The binder covers an acidic helix and the neighboring strands and loops of a putative MbtH-like protein from bacteria, a surface that mixes charged side chains with tryptophans and aliphatic residues.

Target sequence: MSTREHTAGPRVQVVVNHEEQYSIWPADREPPAGWTPVGVAGPEEECLDWIEAHWTDLRPLSLRRAMGAERVAAP

Starting antibody Fv: VH: EVQLVQSGAEVKKPGSSVKVSCKASGGNFRLDAISWVRQAPGQGLEWMGGIELVLDTTNYAQKFQGRVTITADESTSTAYMELSSLRSEDTAVYYCARALFEEIGTPSWGQGTLVTVSS VL: NFMLTQPHSVSESPGKTVTISCTRSSGSITDSTVYWYQQRPGSAPTTVIYRNSRRASGVPDRFSGSIDSSSNSASLTISGLKTEDEADYYCQSKDSSVRELVFGGGTKLTVL

Backbone model:
Amino acid sequence: MSTREHTAGPRVQVVVNHEEQYSIWPADREPPAGWTPVGVAGPEEECLDWIEAHWTDLRPLSLRRAMGAERVAAP
Amino acid sequence: EVQLVQSGAEVKKPGSSVKVSCKASGGNFRLDAISWVRQAPGQGLEWMGGIELVLDTTNYAQKFQGRVTITADESTSTAYMELSSLRSEDTAVYYCARALFEEIGTPSWGQGTLVTVSS
Amino acid sequence: NFMLTQPHSVSESPGKTVTISCTRSSGSITDSTVYWYQQRPGSAPTTVIYRNSRRASGVPDRFSGSIDSSSNSASLTISGLKTEDEADYYCQSKDSSVRELVFGGGTKLTVL
């Protein structure tokens, strides 16, 4: 009987830093210092698709907040 | 639309080191992943290593571990590759390429830097 | 680490279709994305296909990339061959576990 093997785990995971910048990291390793998983893992192409869809403003979060502090921020 | 401009050709003696630069213009250098790829005469492309600036990580091909050092200077948008203990088989064109490692989008290539190692 | 194997050379007549294969030796071709580069004599490589099947800007739609998980390979297909397509073609993928790039050995395309 051919059994469907459970995936050994996803190949990569999406990680985020405190500036809301994204990258991918091996799913079987802890992210580098300053990076945390977003909860998305799988084949590299799927993770890159997720990043492309969710990282639409490339400016660091601290810069976005600084610009908002000089004027009323839009929701 | 990232443009990569590399330093000029070099002639080196065996046992010396070479440091090739790759200046990026356009795009956002802090978000770049820069790879170094070489091509010996008549041969294929060989990855040497790369730097991912946002992750502050550097990776080297096992063949070059201990001989290659890749660095970057954000203030000048320039990446560097230094290869030490040169020998004749290190004669090659050395390319930098952007976004080969991690980035979403089309990789861009520098024009290449010929390094000739001869006595 | 794995290897990417390409045919050493392929040739075909103008107007015809050619497919260049890129076979991964261990692990799955779907573990990472595949890129294709064109290198004309005396020139730096340029990107033709990125992330498996996306054409780089300015690349004609007669160039296409595909993945075949059953043969553990990627393919670059060029239809309507033109003499300007004569070049070396390289596939490239990534070993995500060690974060290293892997290039295929290259394929010389001759258009006769």

Numbering runs sequentially along each chain. In the starting design, the heavy chain lies against target Trp25, Trp35, Trp55 and Leu58, while the light chain forms salt bridges with target Glu44, Asp49 and Glu52 on the helix. Nothing here is measured: the structures and all effects on binding are a model's predictions. Each variant is compared with the parent, the best design so far.

## Variant 1: both third loops

Heavy-chain E102Q + light-chain S96Y is computed to be strongly favorable and becomes the parent. In CDR-L3, Tyr96 keeps the serine's hydrogen bond to target Glu44 and adds packing against target Val12, Ile24 and Glu44. In CDR-H3, Glu102 only grazes target Ser23 and Leu48, and Gln102 only grazes Trp55 and Leu58. The added ring and the loss of a negative charge could both help, but their effects are not separated.

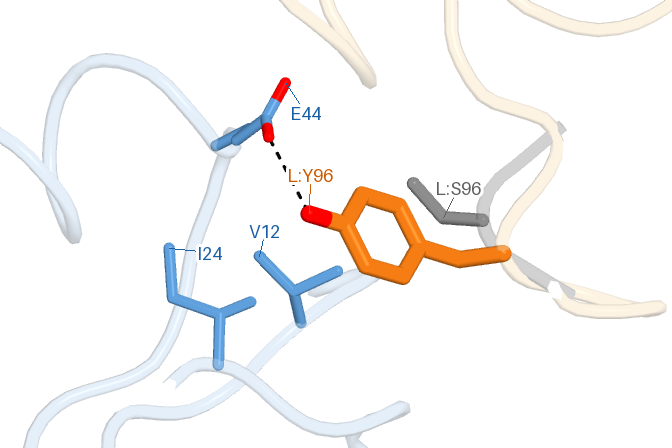
Light-chain S96Y, with the old side chain gray, the new one orange, and target Val12, Ile24 and Glu44 blue. Here and below, any dashes link polar atoms that lie close in one sampled model; the description keeps to bonds found in a majority of the models.

## Variant 2: CDR-L2

Light-chain R51Y is computed to be strongly unfavorable. The parent's Arg51 rests against target Glu45 and Leu48 and forms salt bridges with Glu45, Asp49 and Glu52. The variant cannot be placed reliably on the target, probably because a neutral tyrosine cannot replace that charge pairing.

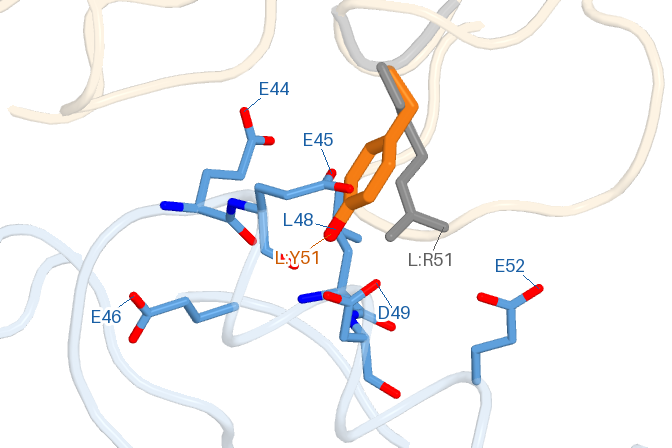
Light-chain R51Y laid onto the parent's pose, beside target Glu45, Leu48, Asp49 and Glu52.

## Variant 3: CDR-H3

The heavy-chain swap E103G is computed to be favorable and is carried forward. Glu103 has no stable target contact, Gly103 only brushes target Leu48, and heavy-chain Leu31 loses its packing against target Leu58. New contacts do not explain the gain, which may come from removing a negative charge near the acidic helix.

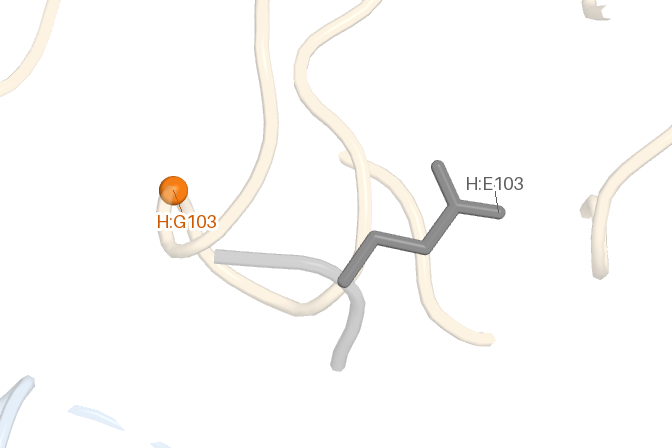
Heavy-chain E103G, with the old binder laid onto the new pose and no target residue near enough to draw.

## Variant 4: CDR-H3

With heavy-chain F101W, the computed effect is neutral, and the parent stays. Phe101 sits against target Leu58, whereas Trp101 makes only a glancing contact with target Glu44. Heavy-chain Ile104 gains packing against target Trp55, which may offset the loss.

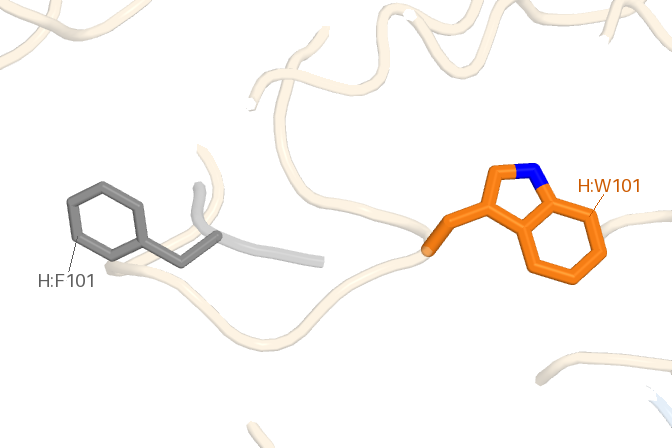
Heavy-chain F101W, with the old binder laid onto the new pose and no target residue within drawing range.

## Variant 5: CDR-L1

Light-chain S28D+T33F is computed to be highly unfavorable and is dropped. In the parent, Ser28 just reaches target Thr7, while Thr33 hydrogen-bonds to target Glu44, including through backbone, and packs against Glu44 and Glu45. The variant has no dependable modelled pose. A bulky phenylalanine without a hydroxyl probably fits this polar site poorly, though the added aspartate could also contribute.

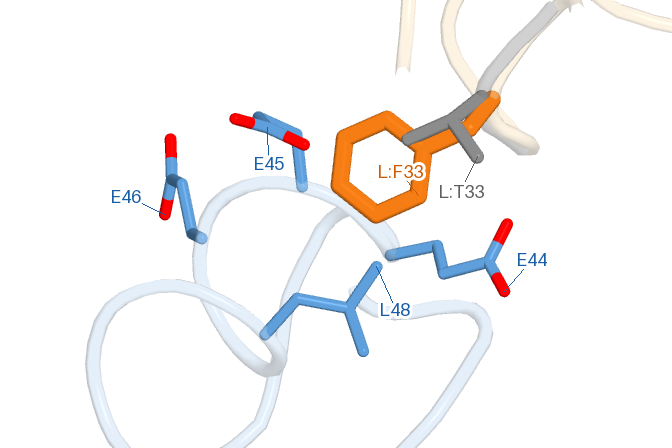
Light-chain T33F laid onto the parent's pose, beside target Glu44, Glu45, Glu46 and Leu48.

## Variant 6: CDR-H2

Heavy-chain T57I is computed to be favorable and joins the parent. Threonine and isoleucine both merely skim target Trp25. Elsewhere, light-chain Arg99 gains a hydrogen bond to the backbone of target Ile24 and loses packing against Pro26. A nonpolar side chain may suit the tryptophan's surroundings, but the contacts give no clear explanation.

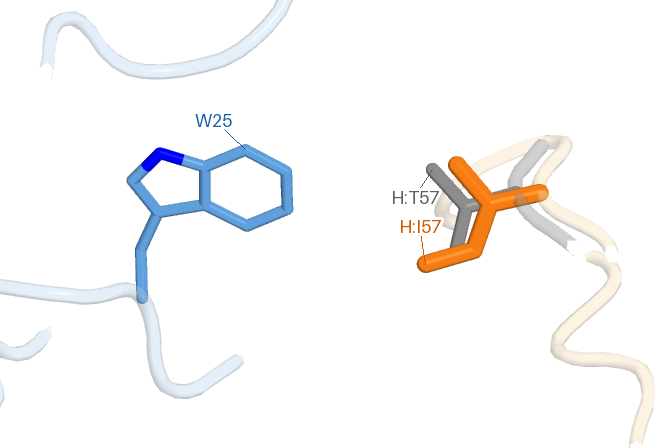
Heavy-chain T57I beside target Trp25.

## Variant 7: CDR-L1

Light-chain S28L makes little computed difference and is not kept. Ser28 has no lasting contact in this parent, and Leu28 reaches target Ala8. That small patch near the target's N-terminus appears to offer little.

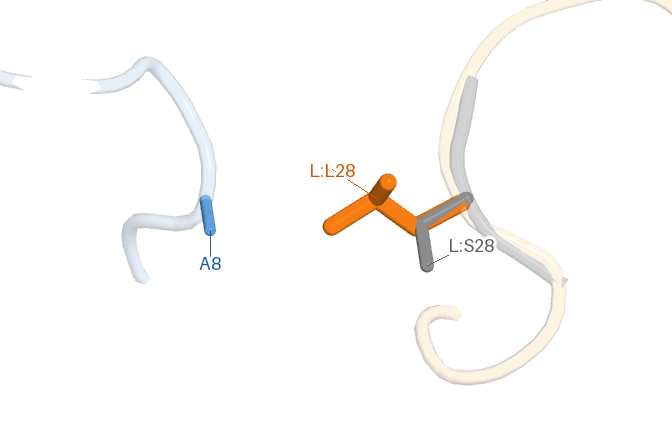
Light-chain S28L beside target Ala8.

## Variant 8: CDR-L1

The light-chain swap D31N is computed to be neutral, so the aspartate stays. Both residues make the same backbone-to-backbone hydrogen bond with target Glu44, an interaction that needs no side-chain charge.

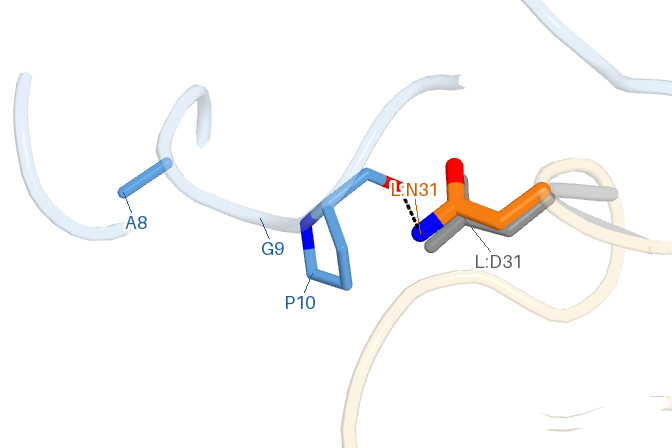
Light-chain D31N with target Ala8, Gly9 and Pro10.

## Variant 9: CDR-H3

Heavy-chain I104N is computed to be about level with the parent and is set aside. Ile104 lies against target Ile51 and Glu52, while Asn104 holds no steady contact. Light-chain Arg51 also loses its packing against target Glu45, and light-chain Arg54 its salt bridge to that residue. These contacts seem dispensable.

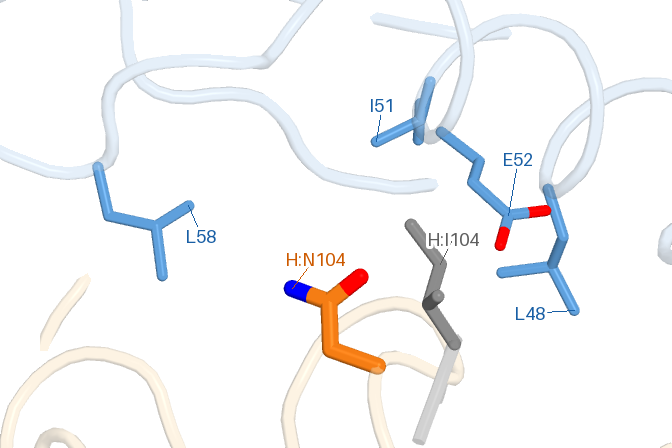
Heavy-chain I104N with target Leu48, Ile51, Glu52 and Leu58.

## Variant 10: CDR-H2

Together, heavy-chain V54N+L55N are computed to be strongly unfavorable. In the parent, both residues touch target Trp35, with Val54 also against target Gln21 and Leu55 against target Ser23. The asparagines keep only Trp35, although heavy-chain Ile57 gains packing against target Trp25. Polar amides are costly to bury and probably cover this surface less well than aliphatic groups. Neither swap is tested alone.

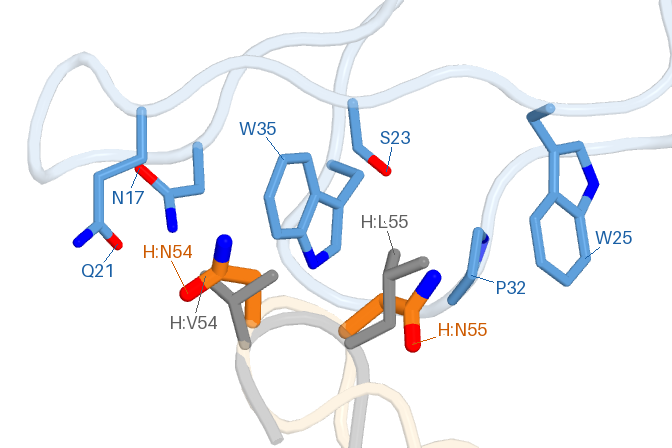
Heavy-chain V54N+L55N with target Gln21, Ser23, Trp25 and Trp35.

## Variant 11: both third loops

For heavy-chain I104L + light-chain R99A, the computed result is essentially unchanged, and neither is kept. In CDR-H3, Leu104 retains target Glu52 and trades Ile51 for Leu48. In CDR-L3, Ala99 gives up the arginine's hydrogen bond to the target Ile24 backbone and its packing against Trp25. Either those contacts matter little or the leucine compensates.

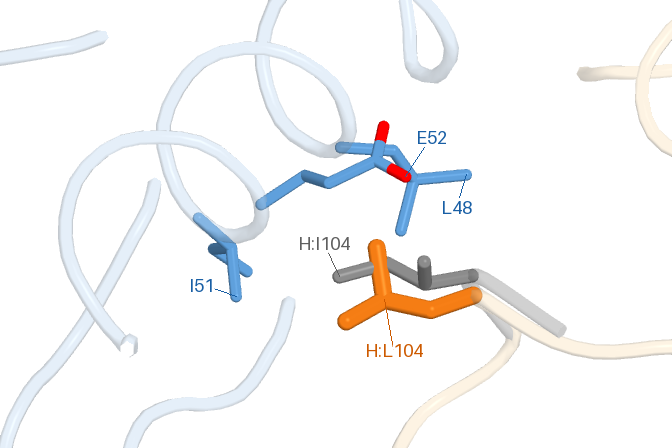
Heavy-chain I104L with target Leu48, Ile51 and Glu52.

## Variant 12: CDR-L1 and CDR-L2

Light-chain S28Q+N52L is computed to be neutral, leaving the parent in place. Neither residue at position 28 engages the target steadily, while Leu52 packs against target Glu45, which Asn52 only grazes. Light-chain Thr33 moves a hydrogen bond from target Glu44 to Glu45 and gains contact with Leu48, but light-chain Arg54 loses its salt bridge to target Glu45. The gains and losses may cancel.

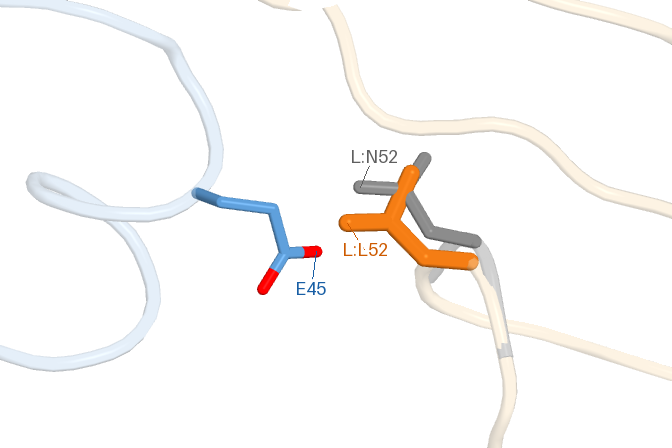
Light-chain N52L beside target Glu45.

## Variant 13: CDR-L3

Light-chain S97E brings no clear computed change and is not adopted. Glu97 keeps the serine's backbone hydrogen bond to target Arg29 and adds a salt bridge with it, but also approaches the like charge of target Asp28. Light-chain Asp31 gains packing and a salt bridge with target Arg11. Repulsion and the cost of desolvating charges may absorb the benefit.

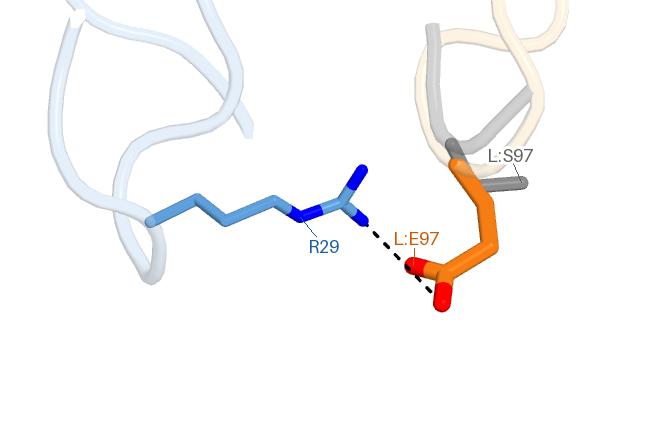
Light-chain S97E beside target Arg29.

## Variant 14: CDR-H1 and CDR-H3

Heavy-chain N28V+G103I is computed to be neither favorable nor unfavorable, so the parent stands. Position 28 makes no stable contact either way. Ile103 packs against target Leu48 and Ile51, where glycine hardly reaches Leu48. However, heavy-chain Ile104 loses target Ile51, and light-chain Arg51 and Arg54 lose, respectively, packing and a salt bridge with target Glu45. The extra bulk seems mainly to redistribute contacts.

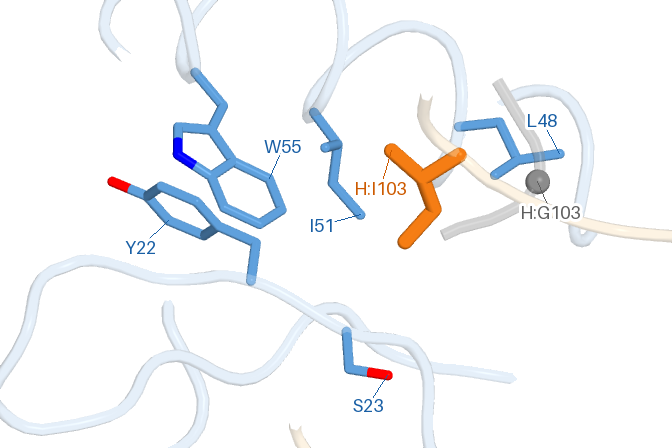
Heavy-chain G103I with target Tyr22, Ser23, Leu48, Ile51 and Trp55.

## Variant 15: CDR-H2 and CDR-L1

Heavy-chain L55W + light-chain T30V is computed to be unfavorable and is dropped. Heavy-chain Trp55 keeps the leucine's contacts with target Ser23 and Trp35 and adds Trp25 and Pro32. Light-chain Thr30 brushes target Pro43 and Glu44, and Val30 only Pro43.

The pose also shifts. Heavy-chain Ile57 gains target Trp25, and heavy-chain Gln102 a hydrogen bond to the target Ile24 backbone. Heavy-chain Val54 loses target Gln21, and heavy-chain Ile104 leaves target Ile51 and Glu52 for the target's Trp55. The large ring may force a poorer overall fit despite its added contacts, though the valine's role is unresolved.

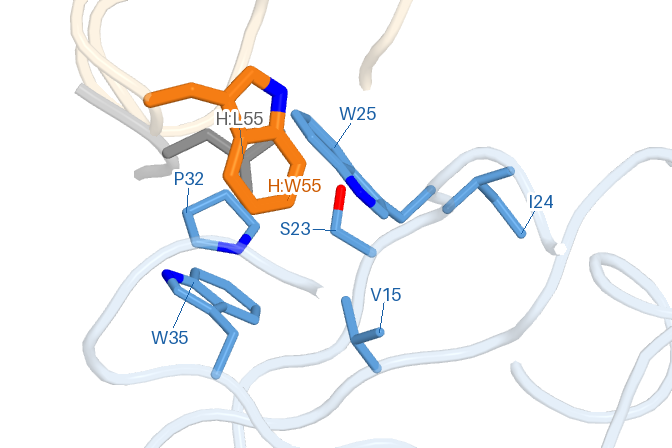
Heavy-chain L55W with target Ser23, Trp25, Pro32 and Trp35.

## The resulting design

The best design is variant 6, carrying heavy-chain T57I+E102Q+E103G and light-chain S96Y. It is computed to be far more favorable than the start, and its interface is predicted with confidence.

Final sequence: VH: EVQLVQSGAEVKKPGSSVKVSCKASGGNFRLDAISWVRQAPGQGLEWMGGIELVLDITNYAQKFQGRVTITADESTSTAYMELSSLRSEDTAVYYCARALFQGIGTPSWGQGTLVTVSS VL: NFMLTQPHSVSESPGKTVTISCTRSSGSITDSTVYWYQQRPGSAPTTVIYRNSRRASGVPDRFSGSIDSSSNSASLTISGLKTEDEADYYCQSKDYSVRELVFGGGTKLTVL

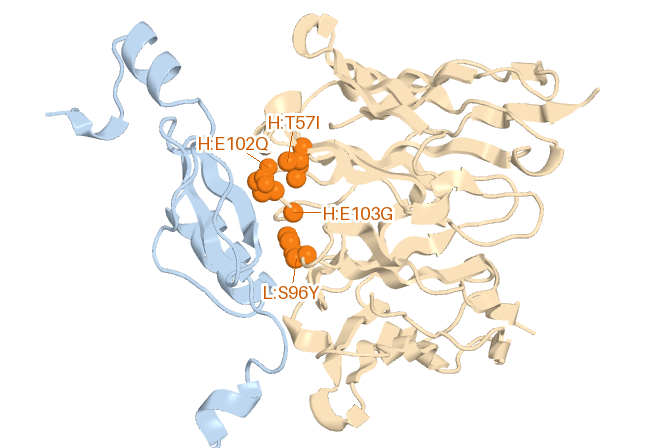
The whole final complex, with the target pale blue, the binder pale orange, and side chains that differ from the start as orange spheres.

## What this target wants

The predictions favor positive charge facing the acidic helix. Light-chain Arg51 and Arg54 pair with target Glu45, Asp49 and Glu52, though only Arg51 is tested directly. Around target Glu44, they favor a small hydroxyl-bearing residue at light-chain 33 and a tyrosine at light-chain 96 that also reaches target Val12 and Ile24. Against target Trp35, they favor medium-sized aliphatic residues at heavy-chain 54 and 55. The preferences at these two sites rest on paired swaps.

On the heavy chain, the predictions also favor isoleucine at 57 and uncharged residues at 103 and possibly 102, where glutamine hydrogen-bonds to target Ser23 in the final model. Heavy-chain 101 and 104 and light-chain 31 and 97 tolerate the swaps tried without gaining from them.

The changes to avoid, on these predictions, are losing light-chain Arg51, returning acids to heavy-chain 102 and 103, making heavy-chain 54 and 55 both polar, and probably placing large aromatic rings at light-chain 33 or heavy-chain 55.